# Fitting a minibinder to a response regulator domain

The surface this binder covers is a patch of helices and loops where leucines lie among polar and positively charged side chains. It belongs to a response regulatory domain-containing protein from Cystobacterineae.

Target sequence: MSEIENKIRVLVVDDDVDQLMLVERTLHSYGFEIRTHRSSLGVSNLVRTVMPDLVLLDVNIPALSGDKVLALARNQAPSTTRFILYSASDEARLRSLSLASGADGYISKSVQGESLARKLISIYKKSRLPAASAR

Starting minibinder, 72 residues: SPEAEKVKKLLRKVMGKVNELSNGKKKKYLKAMAKALEKAGSDPKKIMEVAYDLRDISKVVEKELAEKKAAQ

Structure prediction before any mutation:
Amino acid sequence: MSEIENKIRVLVVDDDVDQLMLVERTLHSYGFEIRTHRSSLGVSNLVRTVMPDLVLLDVNIPALSGDKVLALARNQAPSTTRFILYSASDEARLRSLSLASGADGYISKSVQGESLARKLISIYKKSRLPAASAR
Amino acid sequence: SPEAEKVKKLLRKVMGKVNELSNGKKKKYLKAMAKALEKAGSDPKKIMEVAYDLRDISKVVEKELAEKKAAQ
């Protein structure tokens, strides 16, 4: 009975402390369970051991770019884990990086607050739908 | 230690690949490798984390080299 209420588990990866604090506060207020990580190093290991539902990953992280880390980390995750690029880059570039990395989606950093939470919930719910009823 | 030997082996492998990159990209990945090594000490768990980070760097560098060839 400890799982009466399942929270959506999100790993947020971004080296910008202010951005992490904002996203963490926002998502926490919408009932998400949040884990933050400030480096592109160690993401693959965290994904494998934490097994989050969603990974929100900034593209512009020192050491390894987020899109390249995403491509590696998805191979360490359950098939149900959804990987999302989260960047200030323009829409066309972000779409291109998402396709090249194999991301499940992308979100502009201009999307904040409730809009961010709603997009993440939508992605999560789609990952849980049977293929015949996915829309 | 076996963890330290794994790190040394991975360092040689990654360094070989990094040396094939342009000077700007070489500097970038040398910094990433140095960052990973900052965790190195006597703790086997930390040494293994370094090994995992070096393996990730190696795979990204392999992609960079493949993209470089494709762009030619």

Every structure and change in binding described here is computed, not measured. All swaps are in the binder, which faces the target with its second and third helices.

## 1. Val60Leu

Binder Val60 rests against target Leu64, Lys68 and Leu72. What does a slightly longer leucine do here? The variant is predicted to bind worse. Its placement is uncertain, so contacts cannot tell us why.

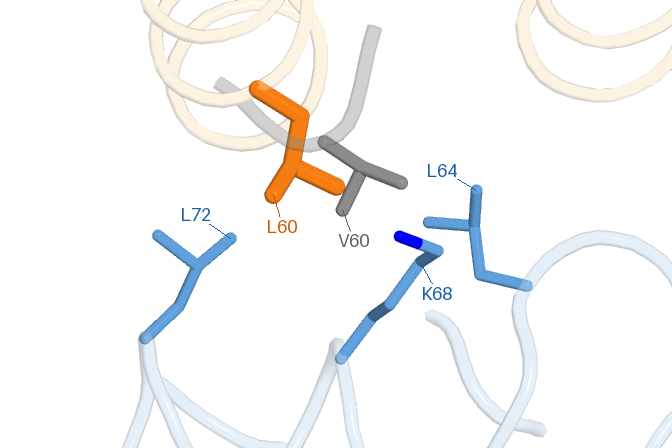
Val60Leu, old side chain gray and new orange, with target Leu64, Lys68 and Leu72 in blue. Throughout, dashed lines are the polar contacts of just the one model drawn; a bond that most other predictions lack is treated as absent in the text.

## 2. Val60Ala

And if the same valine shrinks to alanine? The modelled interface deteriorates sharply. No reliable pose emerges, but alanine probably offers the target's leucines too little nonpolar surface.

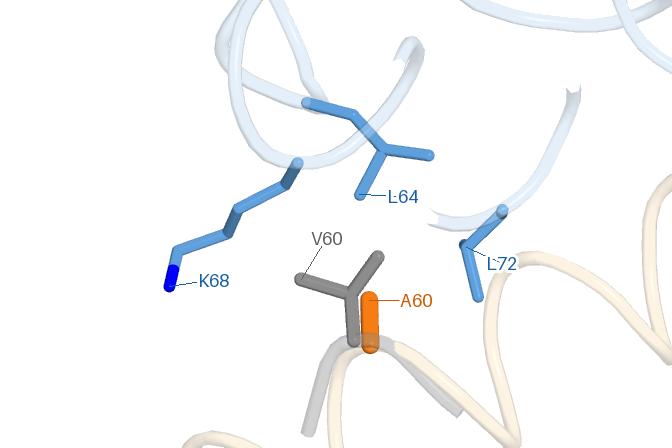
Val60Ala beside target Leu64, Lys68 and Leu72.

## 3. Asp53Met/Asp56Glu

Binder Asp53 touches target Leu41 and hydrogen-bonds to the Gly42 backbone, while Asp56 bonds to target Ser44 and touches Leu72. What if they become methionine and glutamate? The pair underperforms badly in silico and cannot be placed reliably. Short polar links may matter here, though neither swap is isolated.

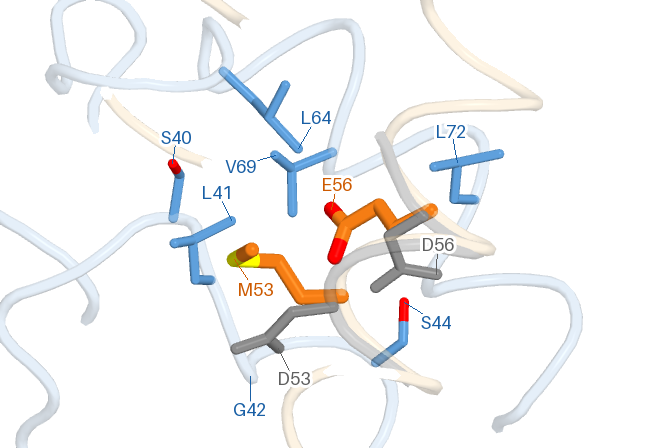
Asp53Met/Asp56Glu laid onto the earlier pose, near target Leu41, Gly42, Ser44 and Leu72.

## 4. Tyr29Glu/Lys35Arg

Binder Tyr29 and Lys35 lean on target Leu64 and Leu41, respectively. How do glutamate and arginine compare? Predicted binding is far worse, and the pose is unsettled. Trading a ring for a charge beside leucine is a plausible cause.

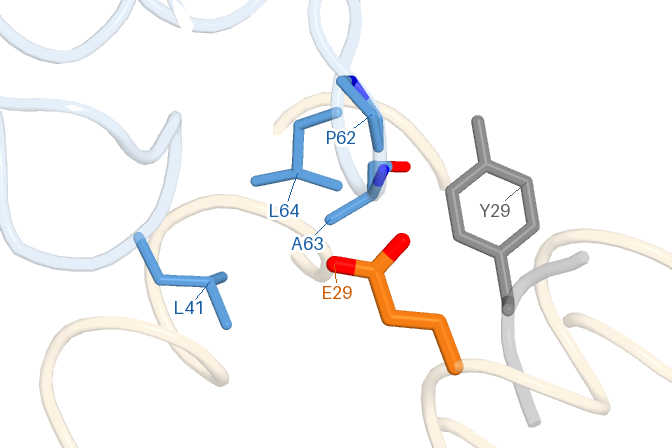
Tyr29Glu laid onto the earlier pose, near target Leu41, Ala63 and Leu64.

## 5. Lys59Arg

Binder Lys59 lies against target Leu72. Does arginine make a difference? The modelled interface holds steady, and the starting design stays. Arginine keeps the contact, presumably through its similar hydrocarbon stem.

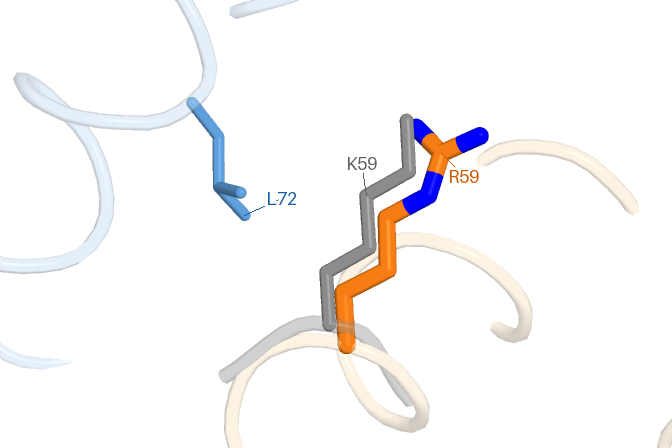
Lys59Arg beside target Leu72.

## 6. Lys26Tyr

Binder Lys26 has no lasting contact with the target. What happens with tyrosine? The modelled interface improves greatly, making this the best design so far.

Tyr26 meets target Leu64, and the binder shifts. Its Lys28 reaches target Ala63, and its Tyr29 gains target Ser40 and Leu41. Meanwhile binder Ala32 leaves Ala63, and binder Lys35 and Asp53 leave Leu41. Covering the loop leucines with aromatic rings likely explains the gain.

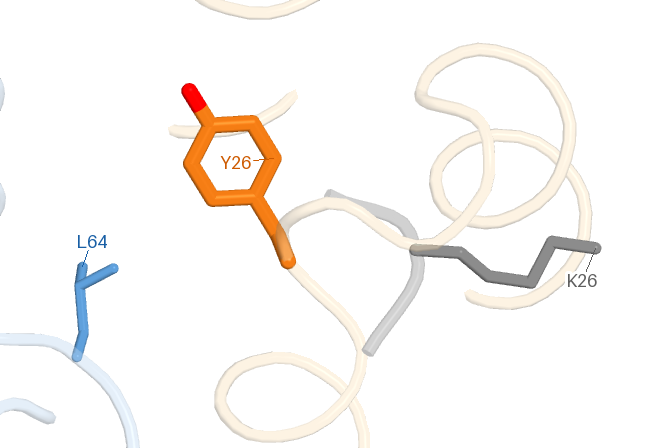
Lys26Tyr beside target Leu64, with the old binder laid onto the new pose.

## 7. Tyr26Gln/Tyr52Phe

Binder Tyr26 now covers target Leu64, while Tyr52 only grazes target Asn45 and Arg48. What do glutamine and phenylalanine bring? The variant is predicted to bind far worse. Neither new residue holds a contact, and the pose shifts, undoing the gains of binder Lys28 and Tyr29. Losing the ring at 26 is the likelier cause.

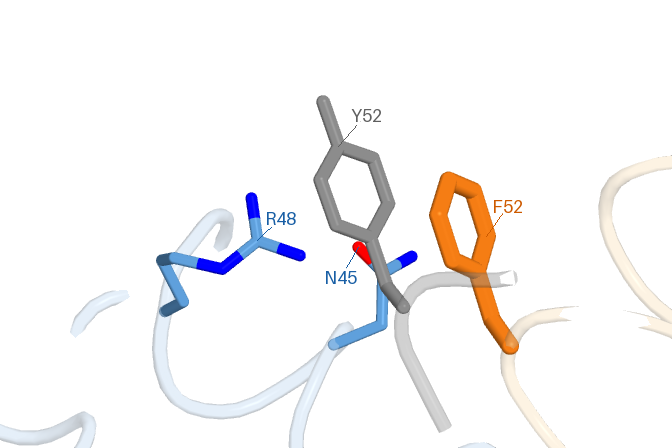
Tyr52Phe near target Asn45 and Arg48.

## 8. Lys28Ala

Binder Lys28 touches target Ala63. Does shortening it to alanine matter? Predicted binding is about the same, so lysine stays. Alanine still reaches Ala63, suggesting that this contact needs no long side chain.

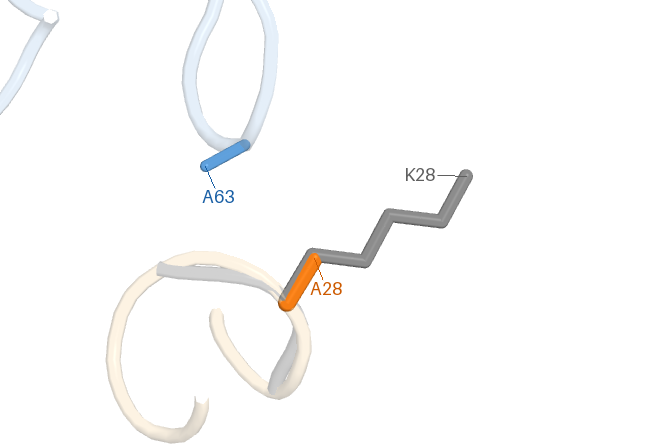
Lys28Ala beside target Ala63.

## 9. Ser1Asn/Val60Phe

Binder Ser1 has no regular target partner, and Val60 now touches only target Leu72. How do asparagine and phenylalanine fare? The variant outperforms the best design so far in silico, and both swaps are kept.

Phe60 spans target Ala71 and Leu72 while Asn1 stays unengaged, so the ring probably contributes more. A flat ring may fit where branched leucine did not, although leucine was tried before the pose shifted.

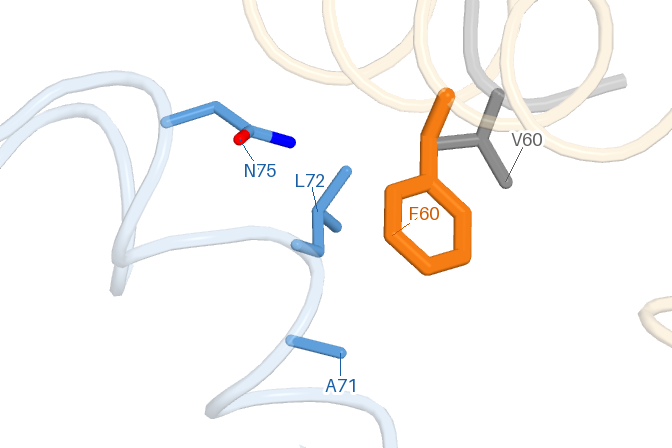
Val60Phe with target Ala71, Leu72 and Asn75.

## 10. Tyr29His

Binder Tyr29 contacts target Ser40, Leu41, Leu64 and Leu72, and shares a backbone hydrogen bond with Ala63. Can histidine fill that role? The modelled interface deteriorates severely. His29 retains only Ser40 and Leu64; its smaller, more polar ring apparently cannot bridge the leucines.

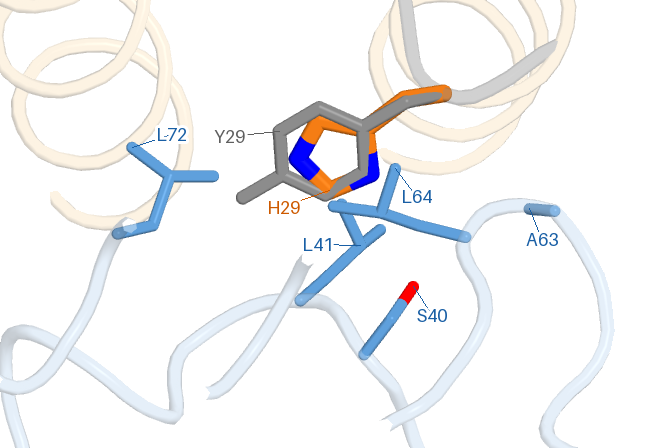
Tyr29His among target Ser40, Leu41, Ala63, Leu64 and Leu72.

## 11. Asp56Glu

Binder Asp56 now forms a salt bridge with target Arg48 and touches Gln76. What does glutamate's extra carbon change? The two perform alike in silico, and aspartate stays.

Glu56 trades the bridge for a hydrogen bond to Gln76. Binder Tyr52 engages target Ser44, Asn45 and Arg48, while binder Glu49 and Asp53 release Asn45. Gains and losses seem to cancel.

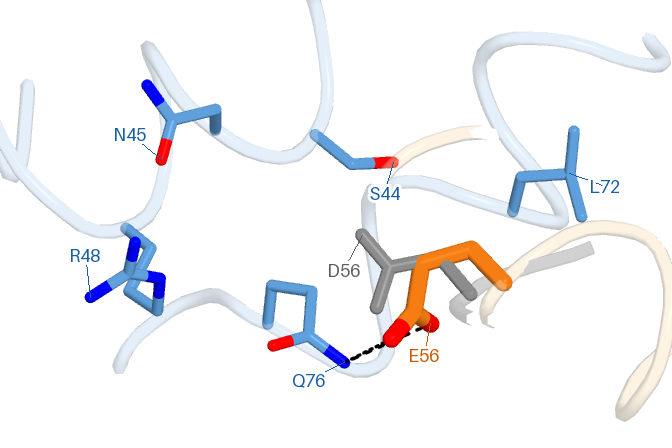
Asp56Glu near target Ser44, Arg48 and Gln76.

## 12. Tyr29Glu/Tyr52Trp

Binder Tyr29 lies across the target's leucines, and Tyr52 brushes target Asn45 and Arg48. What follows from glutamate at 29 and tryptophan at 52? Predicted binding falls steeply, leaving no dependable pose. As in variant 4, a charge facing the leucines is the suspect, though again it is not tested alone.

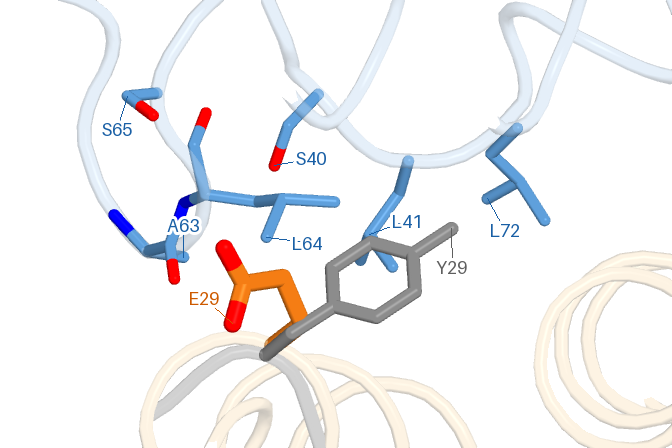
Tyr29Glu laid onto the earlier pose, among target Leu41, Leu64 and Leu72.

## 13. Glu49Thr/Asp53Ala

Binder Glu49 bonds through its backbone to target Asn45, and Asp53 hydrogen-bonds to target Gly42 and Asn45. What if they become threonine and alanine? The variant underperforms in silico. Thr49 preserves the backbone bond, but Ala53 loses aspartate's bonds and binder Ala32 leaves target Leu41. That points toward position 53.

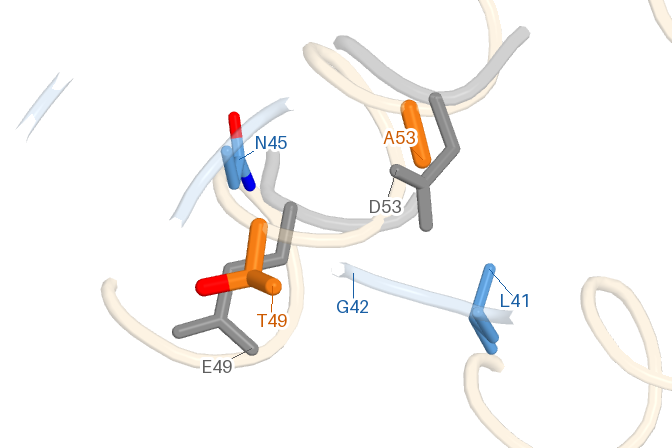
Glu49Thr/Asp53Ala with target Leu41, Gly42 and Asn45.

## 14. Lys39Glu

Binder Lys39 makes no persistent contact. Does reversing its charge register? The modelled interface is essentially unchanged, probably because glutamate finds no partner either. Lysine stays.

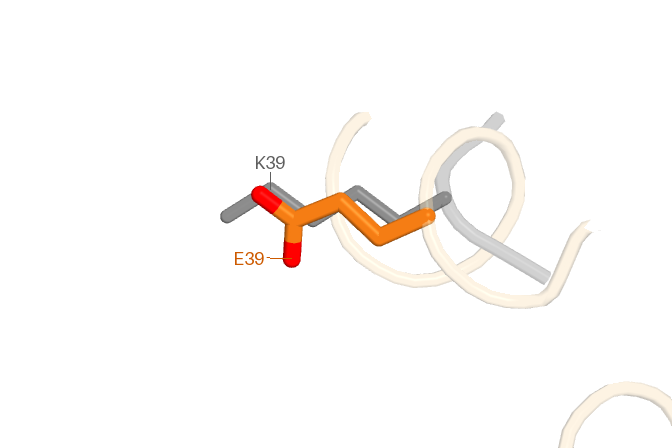
Lys39Glu, with no target residue close enough to draw.

## 15. Lys25Trp/Asp56Leu

Binder Lys25 sits near the like charge of target Lys68, while Asp56 pairs with target Arg48. How do tryptophan and leucine do instead? They are predicted to bind much worse.

Trp25 reaches target Leu64 and Lys68, but binder Tyr26 loses Leu64. Leu56 touches target Gln76 and cannot form the salt bridge. Either loss could outweigh the new packing.

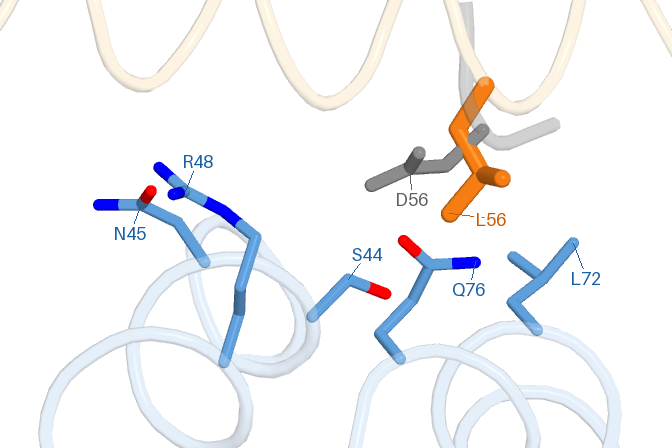
Asp56Leu near target Ser44, Arg48 and Gln76.

## 16. Lys25Glu/Ala71Leu

Suppose binder Lys25, near target Lys68, becomes glutamate, and the binder's own Ala71, which lacks a stable contact, becomes leucine. What would you expect? The modelled interface deteriorates greatly.

Glu25 touches target Leu64 and bonds to Ser65 without pairing with Lys68, and binder Leu71 stays unengaged. Binder Tyr29 loses target Leu72, and the bonds to target Asn45 disappear, which may explain the decline.

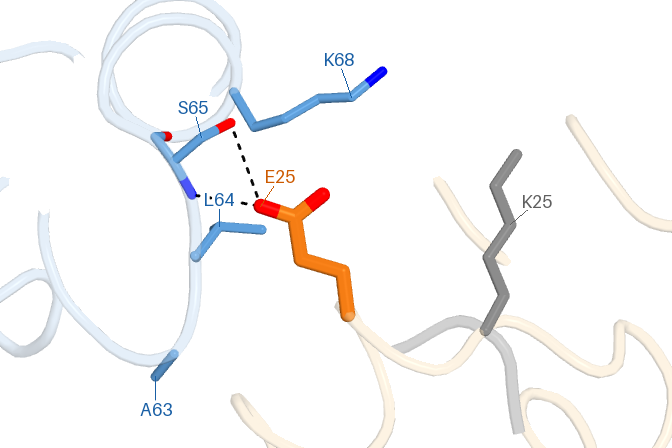
Lys25Glu near target Leu64, Ser65 and Lys68, with the old binder laid onto the new pose.

## 17. Ile57Phe

Binder Ile57 rests on target Leu72. What does phenylalanine do there? It is predicted to bind better, and the swap is carried forward.

Phe57 still touches Leu72. Binder Tyr29 exchanges that leucine for packing against target Ala63, binder Asp56 bonds to target Ser44, and binder Glu64 forms a salt bridge with target Lys68. The ring may help by settling its neighbors.

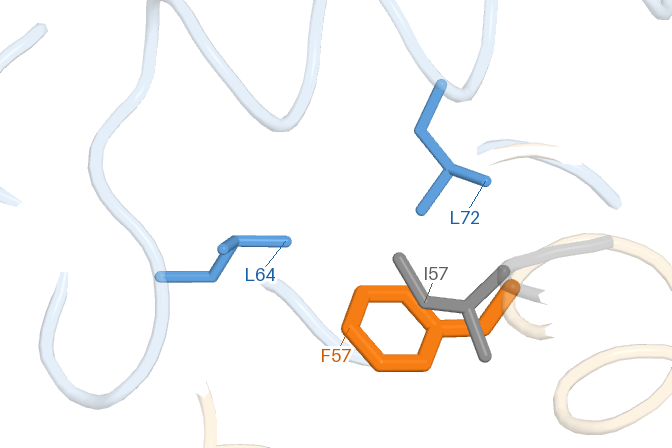
Ile57Phe with target Leu64 and Leu72.

## 18. Lys59Gly

Binder Lys59 no longer holds a target contact. What comes of glycine, which tends to loosen helices? Predicted binding hardly moves, and lysine stays. Glycine makes no contact either, so the interface seems not to depend on this side chain.

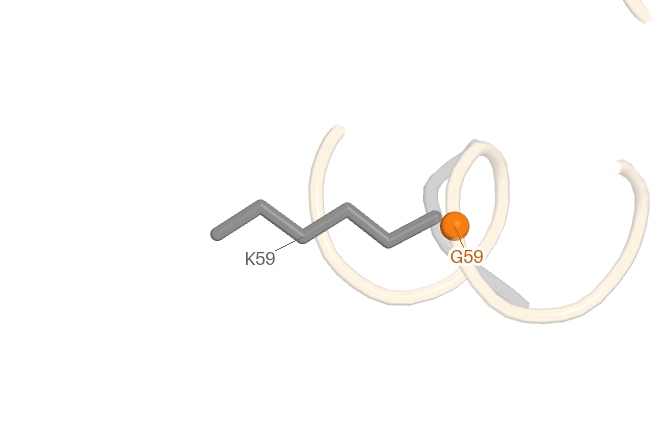
Lys59Gly, with no target residue near enough to show.

## What this target wants

The best design overall is variant 17, which carries Ser1Asn/Lys26Tyr/Ile57Phe/Val60Phe. Its interface is modelled with confidence, and it is predicted to bind far better than the start.

Final sequence: NPEAEKVKKLLRKVMGKVNELSNGKYKKYLKAMAKALEKAGSDPKKIMEVAYDLRDFSKFVEKELAEKKAAQ

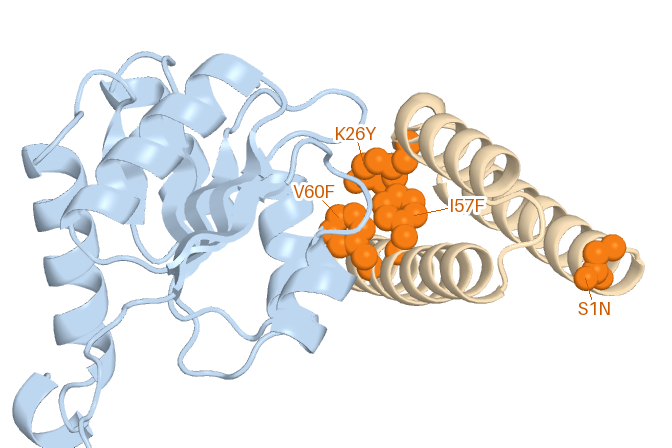
The final complex, target pale blue and binder pale orange, with side chains that differ from the start as orange spheres.

The predictions favor aromatic rings over the target's leucines: binder Tyr26 on Leu64, Tyr29 across Leu41 and Leu64, and Phe57 and Phe60 on Leu72. Alongside, they favor acidic residues, with binder Asp53 bonding to target Asn45 and binder Asp56 to target Ser44 and Arg48. Glutamate is tolerated at 56, as are the swaps tried at binder positions 28, 39 and 59.

They disfavor a smaller or charged residue at binder position 29 and, in the starting pose, alanine or leucine at 60. Variants that make 53 or 56 nonpolar, or replace Lys25, also lose ground, though each carries a second swap. A new contact is best judged together with the contacts it displaces.